# Shaping a nanobody against a thioredoxin-like ferredoxin

Our story began with a phenylalanine on a loop of the target, a bacterial thioredoxin-like [2Fe-2S] ferredoxin. A strand led up to this aromatic landmark, and a helix lay alongside.

The target sequence was: MVTIAICVGSSCHLKGAYDIIHQCEETISKLGLRDQVELKGTFCLGKCSQEGVTIVIDDEIETGVTPDNFQRIFKEKVMVKVKED

The starting nanobody was: QVQLQESGGGLVQAGGSLRLSCAASGTIFSINLMGWYRQAPGKEREFVAAIKSDGRTDYADSVKGRFTISRDNAKNTVYLQMNSLKPEDTAVYYCAVNARLRYRPSSGFYWGQGTQVTVSS

The predicted pose of the binder on its target:
């Protein structure tokens, strides 16, 4: 089980996490990953002043997540872990 | 199978108050986070406030000091007390929950249908 925690709190420069949550849920559904990937909301302390949304993939922090780069991050950081199982 | 029932929206004069409620029902095992987003015509949906199961809260800067979020874990219900309302608070307010359903291995996000809040000058 890979856990993706999406920061939903307000940060100084973050857009709302709504678009990232939507893309992530859609990707999980499309690829049939509901039994392999868990999506959680969290507050991201200490990441004020960063652009984009902060997410945590298991124990790895990814800053600057945007609708433009989300699919690349998912492929590079999530799919690698799903395929190793 | 999560149903979110929002209530409390309406028309109010600037400076007034409203209290939104959202009750989550269905096959829920646990709710990690409950919150509110809003979307004004022609704008993107934006974060308003959220509260985690441990009681921690966060607010958008534009509503800090005016809005208060709370939850009743026994009722799976989140509330948004909106005071000192301004015309720029006019939007559809959406309830959101991050929850794990019974007999499911993973958590997900669930969204309400929205309730209209209109603040007139």
């Amino acid at each position: 089980m890979v856990t993706i925690a999406i920061c939903v709190g307000s940060s100084c420069h973050l857009k709302g996490a709504y678009d990232i949550i939507h893309q992530c849920e859609e990707t999980i559904s499309k690829l049939g990953l509901r039994d392999q990937v868990e999506l959680k909301g969290t507050f991201c302390l200490g990441k004020c002043s960063q652009e984009g949304v902060t997410i945590v993939i298991d124990d790895e922090i990814e800053t600057g997540v945007t609708p433009d780069n989300f699919q690349r991050i998912f492929k590079e950081k999530v799919m690698v872990k799903v395929k190793e199982d | 199978q999560v149903q979110l029932q929002e209530s409390g929206g309406g028309l109010v004069q600037a400076g007034g108050s409203l209290r939104l409620s959202c009750a989550a029902s269905g096959t829920i095992f646990s709710i990690n986070l409950m919150g509110w987003y809003r979307q004004a015509p022609g704008k993107e949906r934006e974060f308003v406030a959220a509260i985690k199961s441990d009681g921690r809260t966060d607010y958008a800067d534009s509503v800090k000091g005016r809005f208060t979020i709370s939850r009743d874990n026994a009722k799976n219900t989140v509330y948004l007390q909106m005071n000192s309302l301004k015309p720029e608070d006019t939007a559809v307010y959406y309830c959101a929950v991050n929850a794990r359903l019974r007999y499911r291995p993973s958590s997900g996000f669930y969204w309400g249908q929205g309730t209209q809040v209109t603040v007139s000058s």

Every structure and outcome here was computed rather than measured, so each verdict on binding was a prediction. Residues were numbered sequentially along each chain, not by an antibody convention.

At the start, the nanobody's CDR2 gathered around that phenylalanine, F43, its CDR3 followed the target's E38 to G41 strand, and its framework leaned on target Y18. Each step altered the best design so far, which we'll call the working design.

## 1. G108R

We began with G108R in CDR3, and the predicted effect was positive. Glycine had only grazed target E25 and L39, whereas arginine formed a salt bridge with E25 and lay against target R34. The new ion pair probably outweighed the repulsion between the arginines. R108 joined the working design.

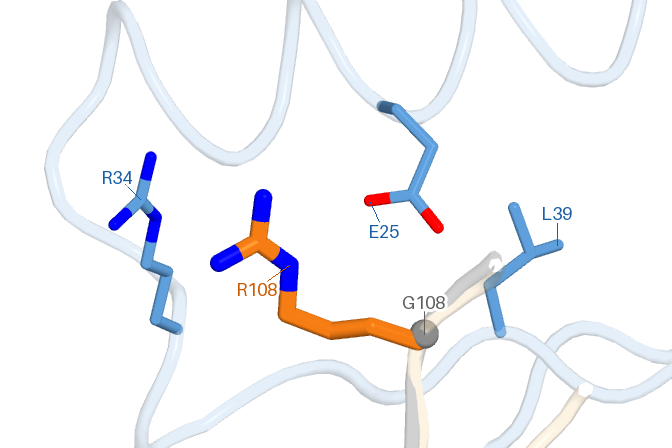
G108R is shown with the old side chain in gray, the new one in orange, and target E25, R34 and L39 in blue. In every panel, a dashed line is a polar contact in that particular model; only those that persist from model to model count as bonds in the text.

## 2. L33S and P105E

Next came L33S in CDR1 with P105E in CDR3, and predicted binding was far weaker. The leucine had covered target G41 and F43, and the proline had rested on target M1 and D35. No reliable complex emerged. Lost hydrophobic packing or an acid beside D35 might have been responsible, but we couldn't separate the two.

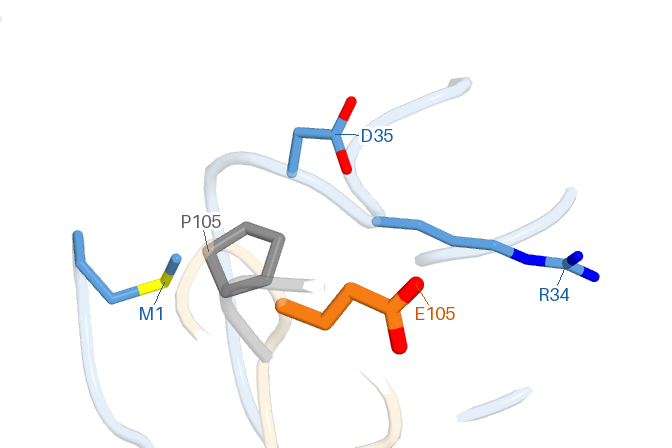
P105E is overlaid on the earlier pose beside target M1, R34 and D35.

## 3. L33F

L33F alone gave a poorer predicted binder. The ring reached target V8 but gave up leucine's contacts with target G41 and F43. Both side chains were hydrophobic, so shape seemed to matter here.

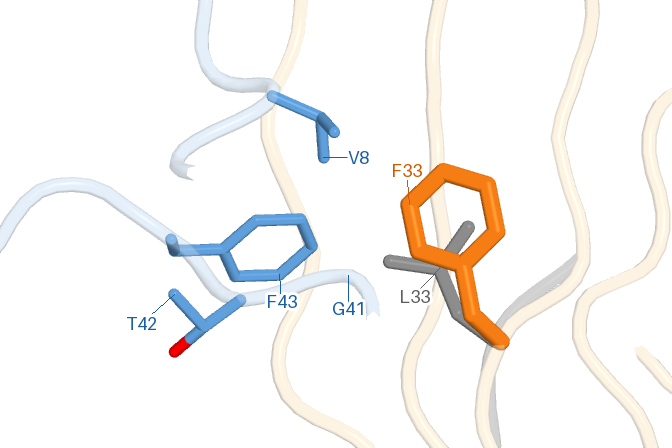
L33F appears with target V8, G41, T42 and F43.

## 4. K52M and S106G

K52M in CDR2, paired with S106G in CDR3, was favored by the calculation. Methionine kept lysine's contact with target F43 and added T42, plausibly suiting the ring's surroundings better without a charge. Glycine gave up serine's hydrogen bond to the target's R34 backbone and most of its contact with M1 and E38. Both changes were kept, although this step couldn't divide the credit.

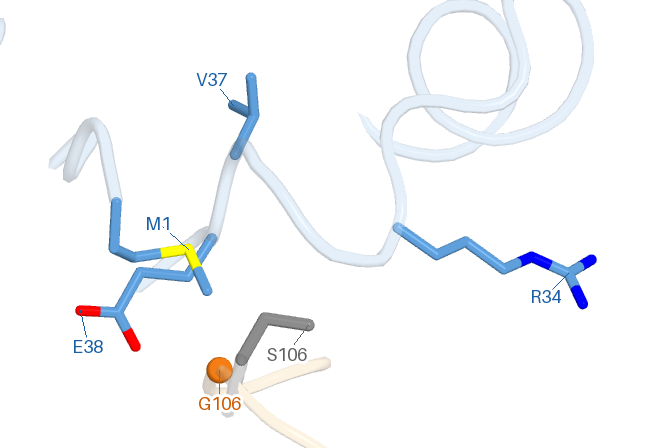
S106G is shown near target M1, R34, V37 and E38.

## 5. N98G and F109S

With N98G and F109S in CDR3, the predicted effect was strongly negative. Asparagine had hydrogen-bonded to the target backbone at L39 and G41, while phenylalanine had nestled against those residues and I21. The variant could not be placed with confidence, perhaps because it lost a polar and a hydrophobic anchor at once.

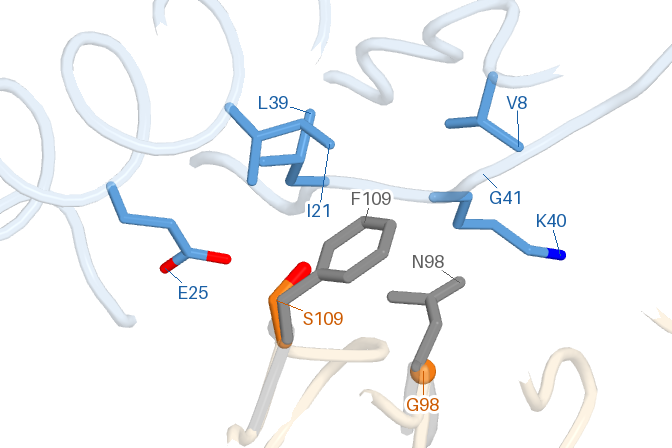
F109S and N98G are overlaid on the earlier pose with target V8, I21, E25, L39, K40 and G41.

## 6. R108E

Reversing a CDR3 charge with R108E weakened predicted binding. Arginine, by now without its salt bridge to target E25, had been resting against the like-charged target R34. Glutamate turned that encounter into a salt bridge, so the local contacts didn't explain the result. Nearby E25 may have made an acid unwelcome.

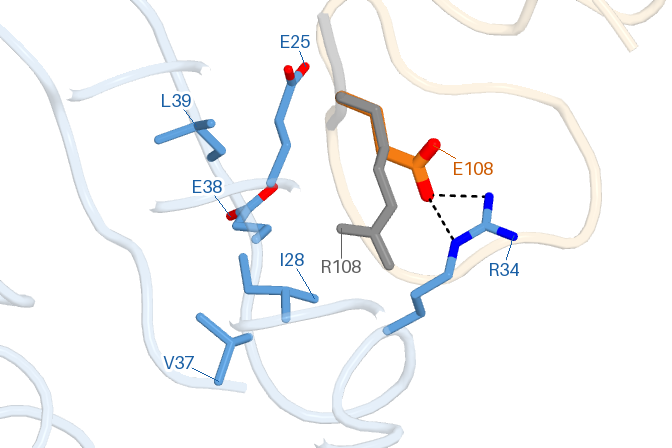
R108E appears among target E25, I28, R34, V37, E38 and L39.

## 7. F29Y and S107N

F29Y in CDR1 and S107N in CDR3 together made a better predicted binder. Neither ring at position 29 had a lasting contact with the target. Asparagine preserved serine's backbone hydrogen bonds to target E38 and L39, added a side-chain bond to E38, and reached K40. That made N107 the likelier contributor, though it was never tested alone. Both entered the working design.

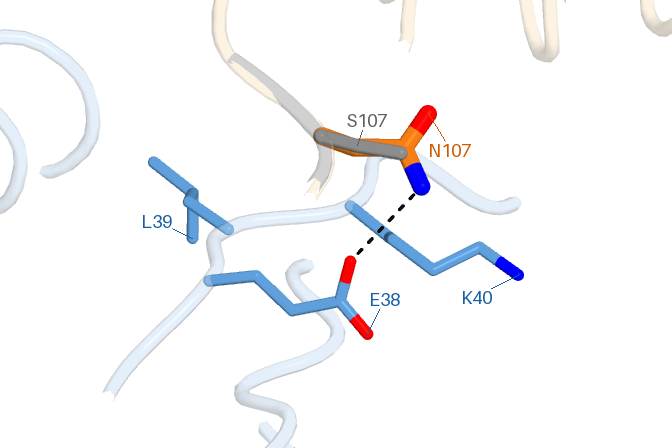
S107N is shown beside target E38, L39 and K40.

## 8. G106S

Restoring serine in CDR3 with G106S was disfavored by the calculation. Where glycine had hardly met the target, serine regained its packing against M1 and E38 and its hydrogen bond to the R34 backbone. The extra contacts didn't pay off, which suggested that glycine's backbone freedom helped the loop settle.

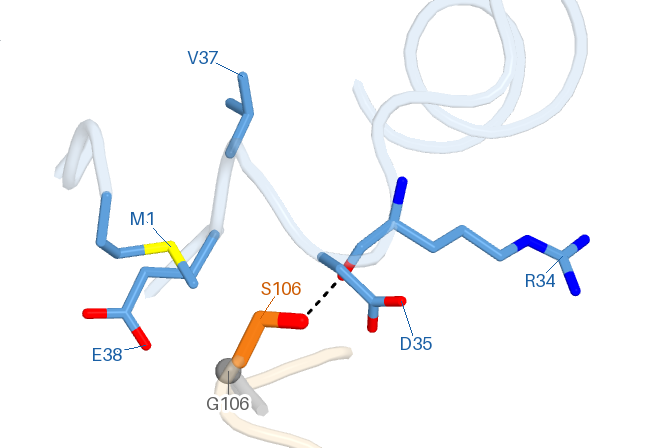
G106S appears with target M1, R34, D35, V37 and E38.

## 9. N98D and P105W

When N98D and P105W arrived together in CDR3, predicted binding became much weaker. Tryptophan touched target M1 and D35, as proline had. Aspartate kept the hydrogen bond to target G41 but lost the one to L39, consistent with losing asparagine's donor group. The bulky tryptophan could also have contributed.

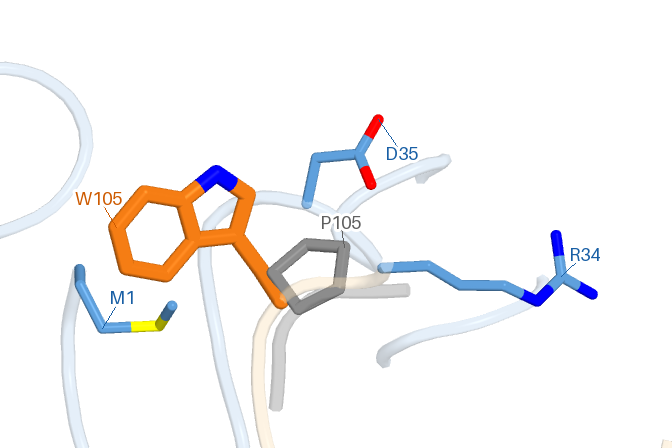
P105W is drawn against target M1, R34 and D35.

## 10. G106Q

For G106Q, the predicted effect was negative. Unlike glycine, glutamine spread across target M1, R34, D35 and E38, and hydrogen-bonded to the backbone of R34 and D35. Meanwhile, binder P105 slipped off target M1. As with serine, the cost may have lain in the loop's shape.

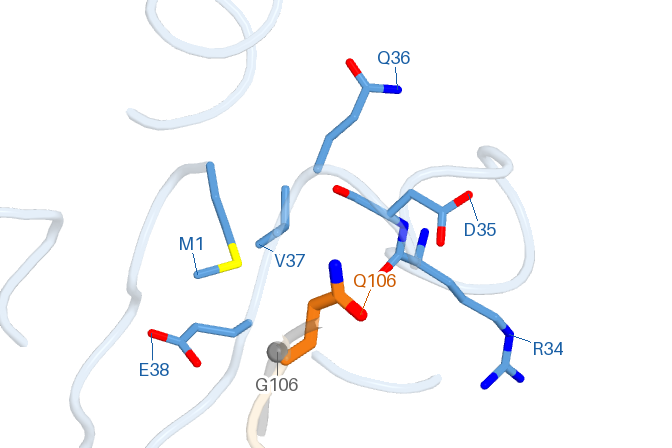
G106Q is shown with target M1, R34, D35, Q36, V37 and E38.

## 11. Y59F and R108K

Y59F in CDR2 and R108K in CDR3 left predicted binding essentially unchanged. Either ring merely brushed target S10, and lysine lay against target R34 much as arginine had. A long, positive side chain seemed sufficient at 108. The working design stayed as it was.

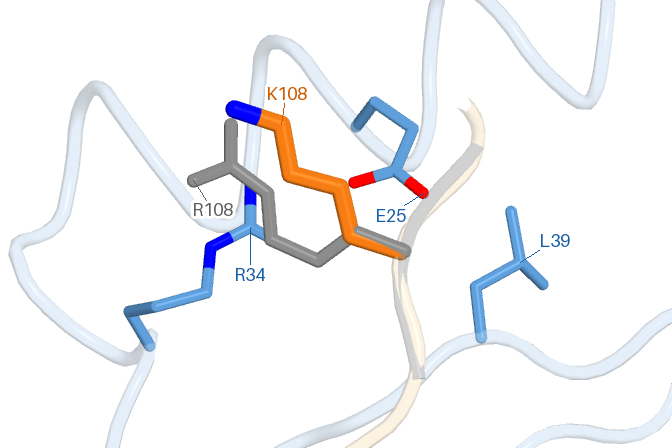
R108K appears near target E25, R34 and L39.

## 12. L33T and T57E

Combining L33T in CDR1 with T57E in CDR2 produced a far poorer predicted binder. Leucine had sat against target G41, while the shorter threonine scarcely reached it or V8. Position 57 stayed at the fringe of target F43, and binder N107 lost its side-chain bond to target E38. Poorer packing at 33 fitted the earlier steps, but the added charge remained a suspect too.

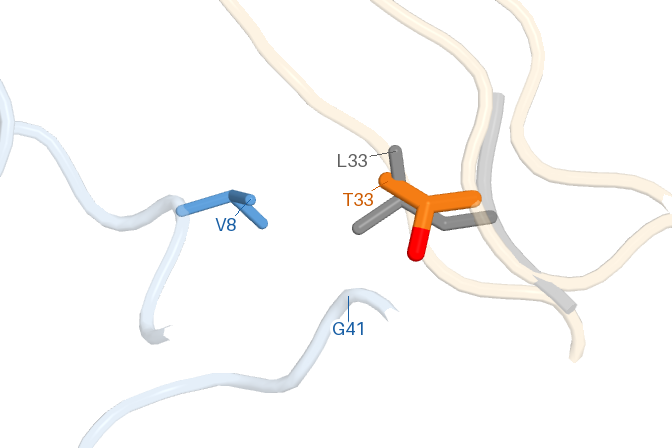
L33T is shown beside target V8 and G41.

## 13. G106Y and N107P

The neighboring CDR3 changes G106Y and N107P were heavily disfavored by the calculation. N107 had paired its backbone with target L39 and bonded to E38, but this variant yielded no trustworthy arrangement. Proline, lacking a backbone NH, could have broken that pairing, and tyrosine could have crowded the spot glycine had left open.

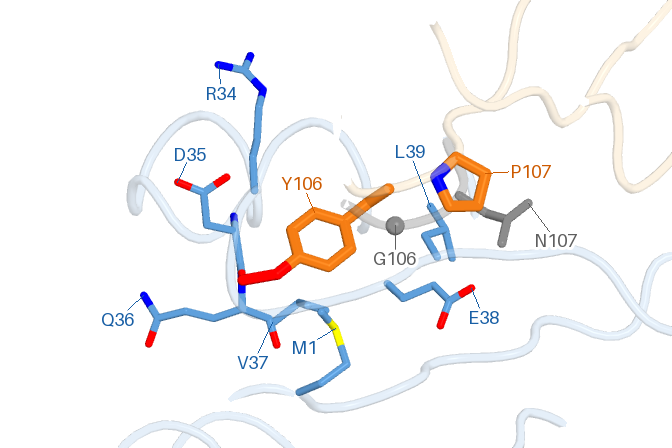
G106Y and N107P are overlaid on the earlier pose with target M1 and R34 through L39.

## 14. Y59T

Y59T in CDR2 was neutral in the prediction and wasn't adopted. Threonine, like tyrosine, only skimmed target S10, so the ring apparently contributed little.

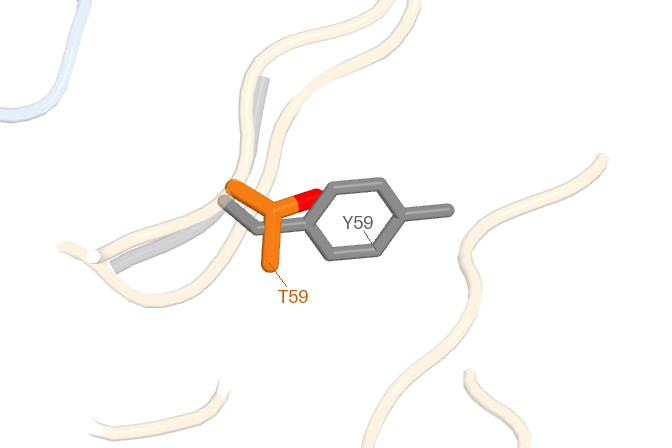
Y59T is shown with no target residue close enough to draw.

## 15. D58S and N107Q

After D58S in CDR2 and N107Q in CDR3, predicted binding was weaker. Serine stayed against target F43, but the hydrogen bond from position 58 moved from the target's S10 backbone to that of G9. Glutamine retained the backbone bonds at 107 yet lost the side-chain bond to target E38, perhaps through its extra length. Either shift could have mattered.

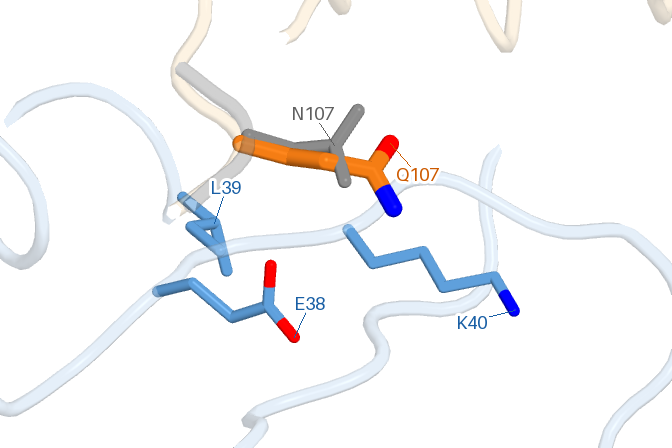
N107Q appears beside target E38, L39 and K40.

## 16. N98Q and R108V

N98Q and R108V, both in CDR3, had a large negative predicted effect. Glutamine kept asparagine's contacts with target L39, K40 and G41, while valine left target R34 and hardly reached E25. Binder N107 also lost its backbone bonds to target E38 and L39, suggesting that one or both changes had pulled the loop out of alignment.

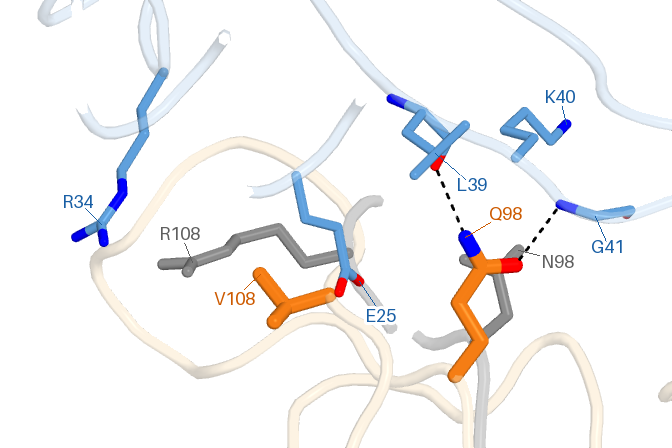
N98Q and R108V are shown with target E25, R34, L39, K40 and G41.

## The design and its lessons

The best design came from step 7 and carried F29Y, K52M, S106G, S107N and G108R. Its predicted binding was far stronger than the starting nanobody's, and its interface was confidently modeled.

Its sequence was: QVQLQESGGGLVQAGGSLRLSCAASGTIYSINLMGWYRQAPGKEREFVAAIMSDGRTDYADSVKGRFTISRDNAKNTVYLQMNSLKPEDTAVYYCAVNARLRYRPGNRFYWGQGTQVTVSS

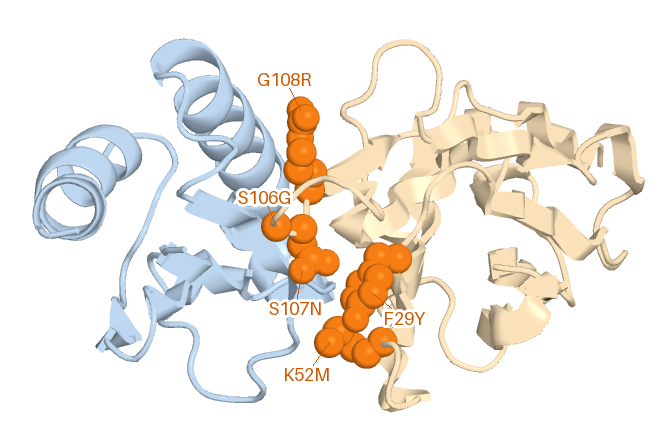
The whole final complex shows the target in pale blue, the binder in pale orange, and the side chains that differ from the start as orange spheres.

So what did this target want? The predictions favored a CDR3 fitted closely to the target's E38 to G41 strand, with asparagines at binder positions 98 and 107 for hydrogen bonds and F109 for hydrophobic cover. They preferred glycine at 106, a long positive side chain at 108, and leucine at 33. Around target F43, the favored design placed M52 and D58, while framework Y37, R45 and W111, never varied, held target Y18. The preferences at 52, 58, 98, 107 and 109 rested on paired changes, and position 59 appeared tolerant.

The calculations argued against a ring at 33, an acid at 108 and added side chains at 106. They went most strongly against pairs that included a small polar residue at 33, a replacement for N98 or a proline at 107. Keeping the loop seated along the strand seemed to serve predicted binding better than simply adding contacts.